Substitutions in a minibinder against ribosomal protein bL17

The binder covered a mostly helical surface of bL17, a protein of the bacterial large ribosomal subunit, where aromatic side chains lie among arginines and other polar residues. All structures and outcomes here were computed, so the rankings reflect predicted interfaces and not measured affinities.

Target sequence: MRHRKNGRQLGRQTKHRWALFRSLVTSLLEHERIETTEAKAKEIRGFTDRMITLGKEGTLPARRQALSFIRSKDVVSKLFSDVAPRFKDRTGGYTRMVKTRRRVGDAAKLVAIELVMRPDTASAKKQIPTASAPASPSAG

Starting binder, 68 residues: SEDDEEIARLAKEIGPSDAEFLLFLAETADKDDFDDDFVEEMVEMLRENGFSDASIRFFRLLVRKLAQ

Computed backbone of the complex, before any changes:
Amino acid sequence: MRHRKNGRQLGRQTKHRWALFRSLVTSLLEHERIETTEAKAKEIRGFTDRMITLGKEGTLPARRQALSFIRSKDVVSKLFSDVAPRFKDRTGGYTRMVKTRRRVGDAAKLVAIELVMRPDTASAKKQIPTASAPASPSAG
Amino acid sequence: SEDDEEIARLAKEIGPSDAEFLLFLAETADKDDFDDDFVEEMVEMLRENGFSDASIRFFRLLVRKLAQ
């Protein structure tokens, strides 16, 4: 049974990690692209996809559900009115991860996790036109 | 089990949207192996956001089932 492994020993640490996960999901929905460790990005991807699915449902129960996790009324409003409508024709796969670099010091694998449909073309255009960065991350 | 039957009954009572969401939360708690402190924190969060007593009972039963 997977749920019994290391988590009981980490109860207090897990509580802090829970607050961190909720904060990271909130930031991802607010900023639509964040950089974090690969491990954290993998953890929050499922939560983020669930939140977007709630936004696509658009019902009062779904909004209440999102508020219980995200806590920020402004981010939930953005999720329901702006983010989720972009994904109306998509089923799952709302985020992607792109390896960026290893962090100096501990060499942790860093990734950018981002919504696959983002309206901010200004940042993407700056990355694409510079030719100093790989085109792959900006081409999406 | 009797928990499984009560879970199914409560799922019908609270509706599929809330049931699916609460299952997601319970699976998250199970993945991270949160204990009683987590369960009570989540229950308070659910209560603050207008989840019914039936919803909270459903969530507690799911957490218990997944911990088995």

Each variant was made from the current lead, meaning the best design up to that point, and compared with it.

Variant 1. Phe24Glu replaced a ring on the binder's second helix that rested against target Phe47 and Arg50. Benchmarked against the starting design, the variant ranked lower for predicted binding. No reliable pose emerged. Glutamate could in principle pair with the arginine, but that probably could not make up for the lost aromatic packing.

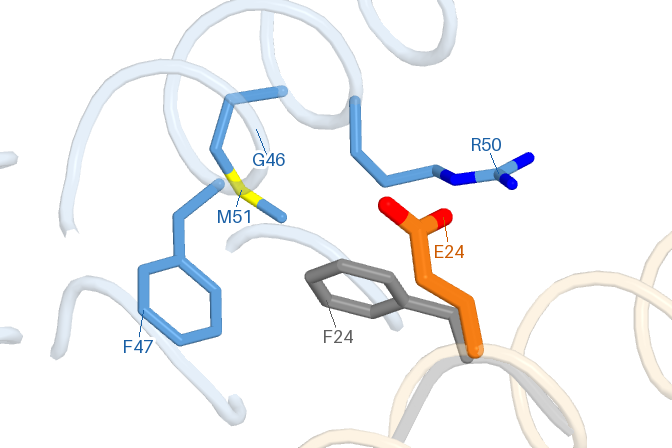
Phe24Glu near target Phe47, Arg50 and Met51, with the old side chain in gray, the new one in orange and target residues in blue. Each close-up shows one of several predicted models, with close polar atoms joined by dashes; the text follows the consensus of the predictions, so the two can differ.

Variant 2. Asn49Trp enlarged a residue on the binder's third helix that lay against target Ser68. The substitution was expected to weaken the complex. The binder could not be placed with confidence, so crowding by the bulky indole remained only a plausible explanation.

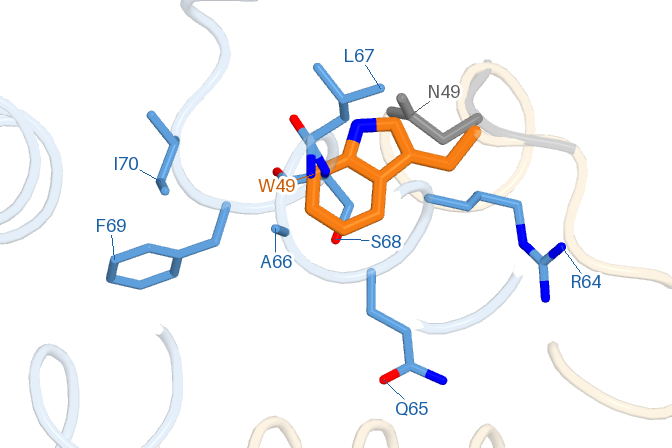
Asn49Trp beside the target stretch from Arg64 to Ile70.

Variant 3. Phe51Glu changed a binder loop residue that leaned on target Arg64 and Gln65. Carrying it, the binder formed a weaker modelled interaction than the current lead did. Its new contacts were uncertain. The ring may have offered those long side chains a flat surface that a flexible acid could not supply.

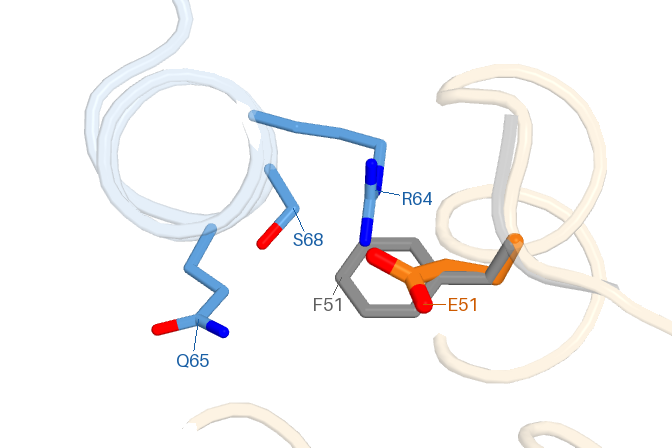
Phe51Glu with target Arg64, Gln65 and Ser68.

Variant 4. Leu66His altered a position on the binder's fourth helix that had no lasting contact with the target. The variant ranked about level with the current lead for predicted binding and was not kept. Histidine found no steady partner either, which probably explained the indifference.

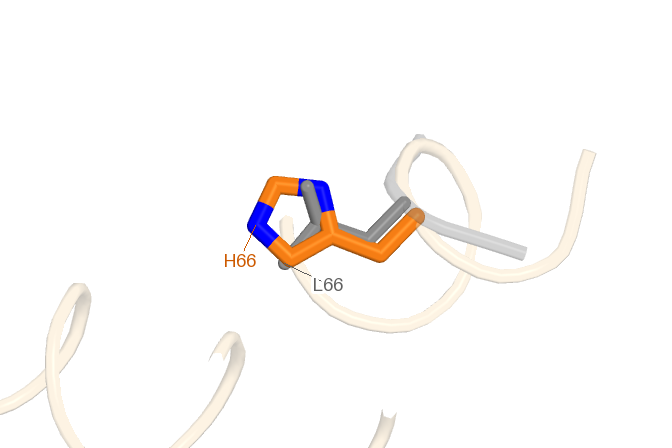
Leu66His, with no target residue near enough to draw.

Variant 5. Phe21Asn put a small amide on the second helix, where the binder's ring had covered target Gln65. This was expected to loosen the complex. No dependable pose was obtained. Although asparagine can hydrogen bond with glutamine, the result suggested that a broad packing surface mattered more here.

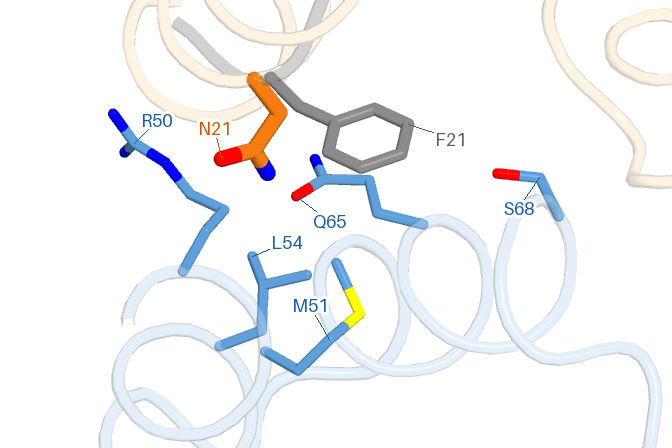
Phe21Asn among target Arg50, Met51, Leu54, Gln65 and Ser68.

Variant 6. Leu66Met exchanged the fourth-helix leucine, which had no regular target partner, for a more flexible nonpolar residue. The computed interaction roughly matched that of the current lead, and leucine stayed. Methionine also made no steady contact, consistent with a position that contributed little to the interface.

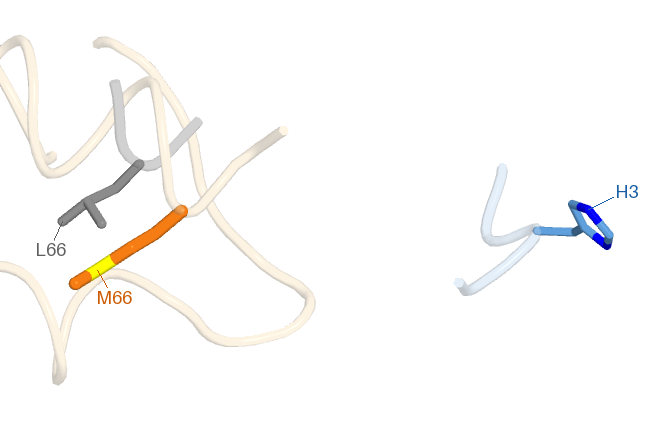
Leu66Met with target His3.

Variant 7. Met45Gln replaced a third-helix side chain touching target Ser68 with a polar one of similar length. Set against the current lead, the variant ranked lower for predicted binding. Its placement was unresolved, but with size nearly conserved, the loss of nonpolar character was the likelier cause.

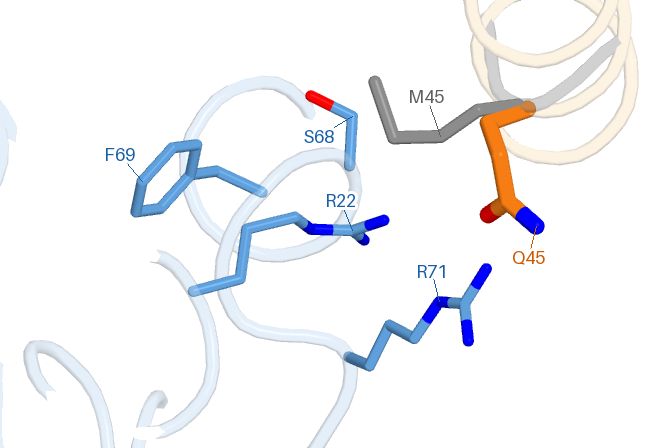
Met45Gln with target Arg22, Ser68, Phe69 and Arg71.

Variant 8. Asn49Gly removed the binder side chain that met target Ser68. The substitution was expected to strengthen the complex greatly, and this variant became the current lead. Gly49 only grazed Ser68, but the binder shifted and its Met45 gained packing against target Phe69. Removing the side chain may have let the third helix settle into a better position, although glycine's backbone freedom could also have contributed.

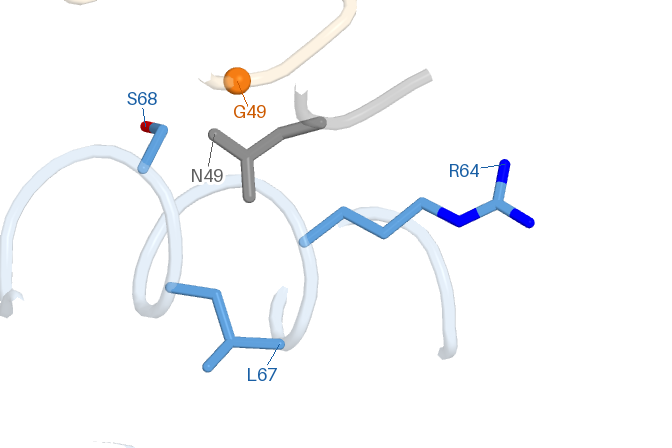
Asn49Gly beside target Arg64, Leu67 and Ser68.

Variant 9. Phe38Glu put an acid in place of a third-helix ring that, in the current lead, lay against target Arg17 and Trp18. With it, the binder formed a stronger predicted interaction, and the substitution was carried forward alongside Gly49. Glu38 made a salt bridge to Arg17, while binder Phe34 came to rest on Trp18. The interface apparently gained a charge pair while another ring took over the packing against tryptophan.

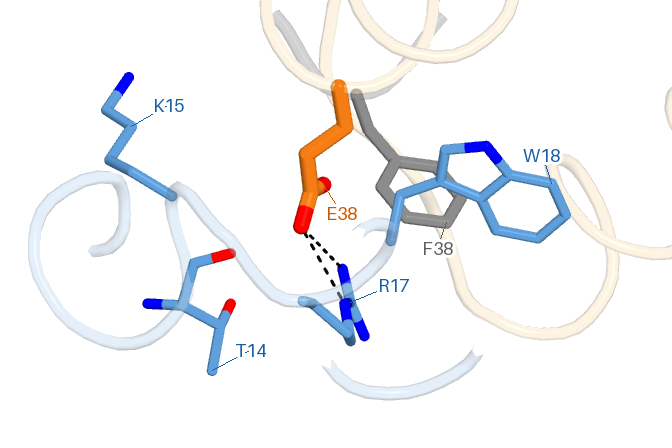
Phe38Glu with target Thr14, Lys15, Arg17 and Trp18.

Variant 10. Leu25Ala shortened a second-helix residue in contact with target Trp18. Compared with the current lead, the variant ranked far lower for predicted binding. Alanine held no steady contact, and the binder adopted a different pose. Leucine's reach toward the indole probably helped to seat the helix.

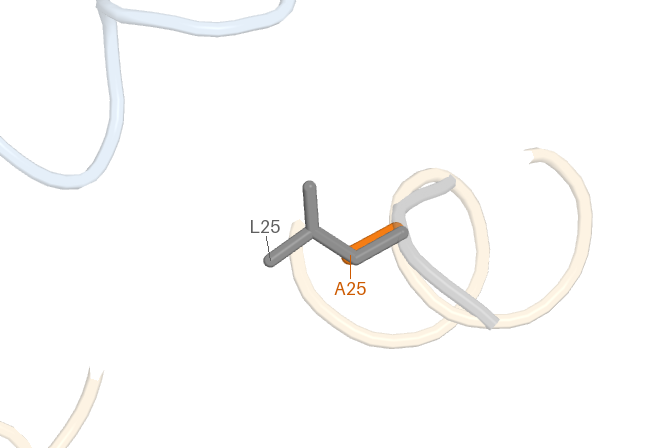
Leu25Ala, with no target residue within drawing distance.

Variant 11. Met42Leu introduced a branched side chain at a third-helix position that also touched target Trp18. The change was expected to weaken the complex. Leucine still met Trp18, but the pose shifted and binder Glu38 picked up a contact with target Thr14. These contacts did not explain the decline, though unbranched methionine may have fitted the ring better.

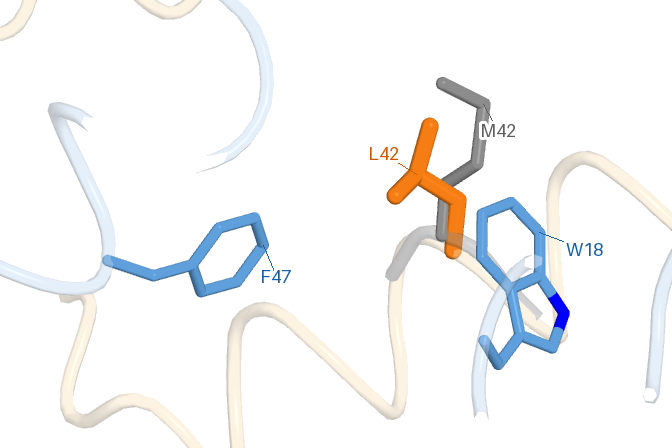
Met42Leu with target Trp18 and Phe47.

Variant 12. Phe21Gln replaced the binder ring lying over target Gln65 with a long amide. The modelled interaction was much weaker than that of the current lead. In a different pose, Gln21 lay against target Gly46 and hydrogen bonded to the backbone of target Lys42, Glu43 and Gly46. Those bonds belonged to another arrangement and apparently did not compensate for losing the ring.

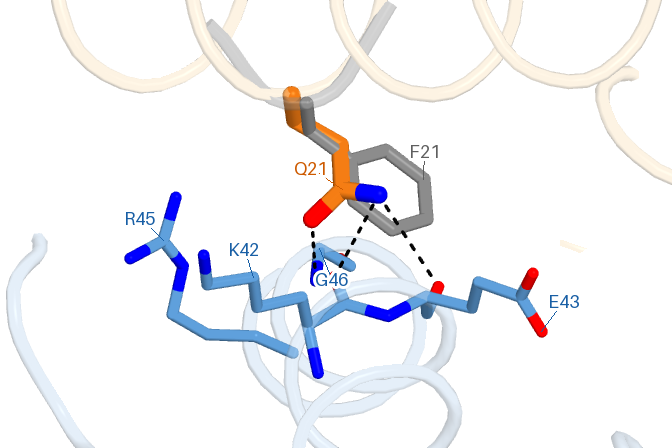
Phe21Gln with target Lys42, Glu43, Arg45 and Gly46.

Variant 13. Phe21Gly removed the same ring from target Gln65 and left no side chain. Benchmarked against the current lead, the variant ranked far lower for computed binding. The binder again sat differently, with Gly21 only brushing target Lys42 and Glu43. Together with the two amides, this pointed to the missing phenylalanine, more than added polarity, as the problem.

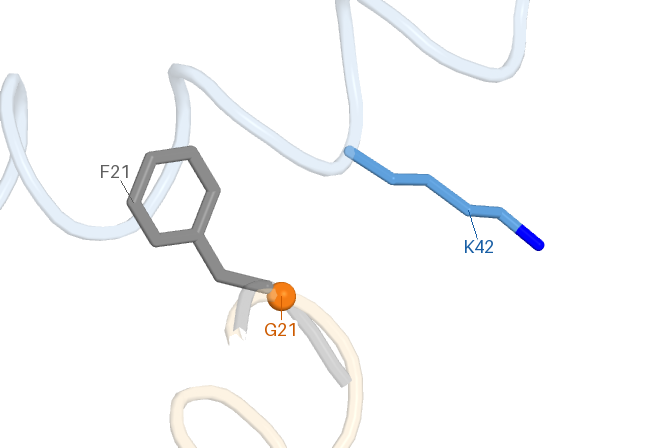
Phe21Gly with target Lys42.

Variant 14. Gly49Asp added a short acidic side chain where the binder only skimmed target Ser68. It was expected to weaken the complex severely. No trustworthy pose was found. Asparagine, tryptophan and aspartate had now all fared worse than glycine, suggesting either little room at this position or a backbone shape that favored glycine.

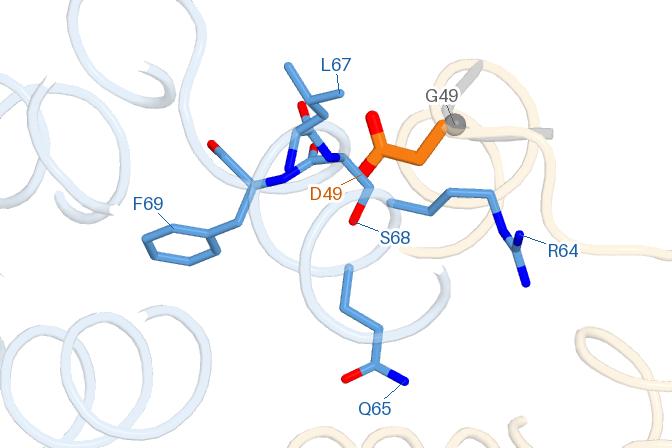
Gly49Asp near target Arg64, Gln65, Ser68 and Phe69.

Variant 15. Asp32Leu changed a second-helix residue whose backbone hydrogen bonded to target Arg17 and whose carboxylate lay near target Glu43. Carrying it, the binder formed a stronger predicted interaction and became the current lead. Leu32 kept the backbone bond and nestled against target Phe21 and Glu43. Binder Leu25 also reached target Phe47, while binder Glu41 gained packing with target Lys15 and a hydrogen bond to the backbone of target His16. Relief of charge repulsion and added nonpolar contact probably both helped.

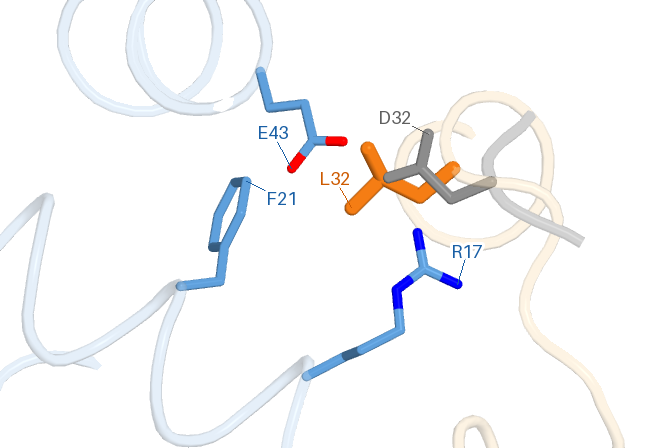
Asp32Leu with target Arg17, Phe21 and Glu43.

Variant 16. Met45Asp placed a charge at a binder position by now surrounded by target Trp18, Arg22, Ser68 and Phe69. The variant ranked far below the current lead for predicted binding. Asp45 retained only Arg22, forming a salt bridge with it, and binder Glu48 paired with target Arg71. Meanwhile, binder Glu41 lost its packing with target Lys15 and its hydrogen bonds to the backbone of target His16 and Trp18. The new charge pairs seemed a poor exchange for those contacts and for methionine's fit against the aromatic rings.

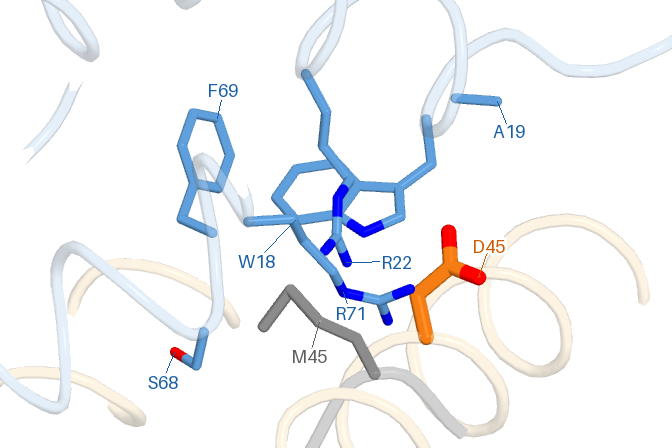
Met45Asp among target Trp18, Arg22, Ser68, Phe69 and Arg71.

Variant 17. Asp35Gln neutralized a binder loop residue with no persistent target contact. It was expected to leave the strength of the complex about unchanged and was not kept. Gln35 only just reached target Lys5, while binder Glu41 gained contact with target His16 and a hydrogen bond to the backbone of target Ala19. These additions apparently counted for little.

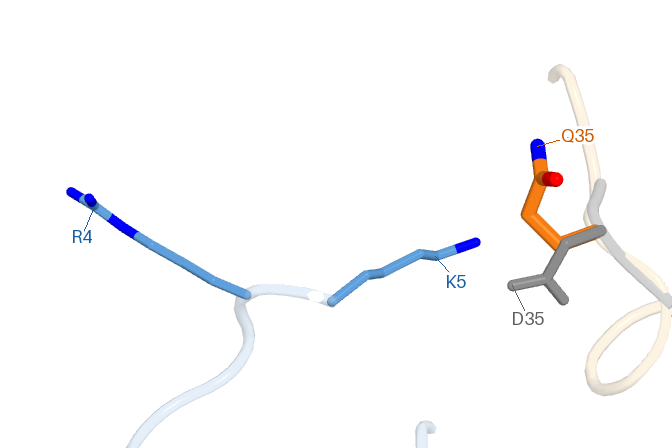
Asp35Gln with target Arg4 and Lys5.

The best design overall was variant 15, carrying Asp32Leu/Phe38Glu/Asn49Gly. It ranked far above the starting design for predicted binding, and its interface was modelled with confidence.

Final sequence: SEDDEEIARLAKEIGPSDAEFLLFLAETADKLDFDDDEVEEMVEMLREGGFSDASIRFFRLLVRKLAQ

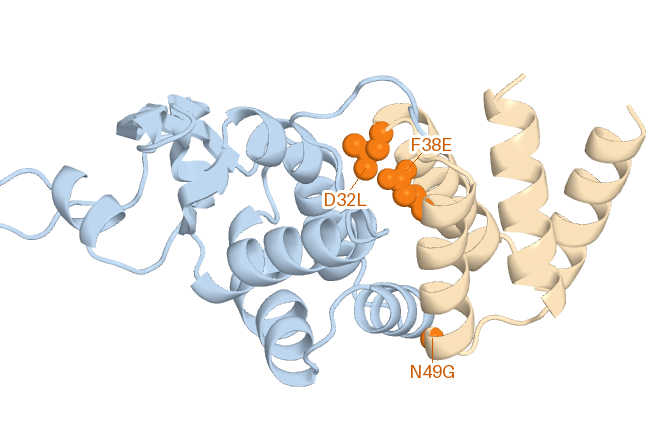
The whole final complex, with the target in pale blue, the binder in pale orange and the side chains that differ from the start as orange spheres.

On this target, the predictions favored a nonpolar contact surface spread across the binder's second and third helices. Aromatic rings were preferred at binder Phe21, against target Leu54 and Gln65, and at binder Phe24, against target Phe47 and Arg50. Target Trp18 was best served by binder Leu25, Met42 and Met45, the last also reaching target Phe69. Leucine was favored at binder position 32, beside target Phe21 and Glu43, and glycine at position 49. Polar contacts completed the modelled interface: binder Glu38 paired with target Arg17, binder Glu41 bonded to the target backbone, and binder Ser17 and Asp18 bonded to target Gln65.

The predictions disfavored trimming binder positions 21 or 25, branching at 42, the side chains tried at 49, and an acid close to target Glu43. They also disfavored the polar replacements tried at binder positions 21, 24, 45 and 51. A nearby target arginine was not enough to justify an acid: introducing one helped only at position 38, where a salt bridge formed and another binder ring took up the packing against target Trp18.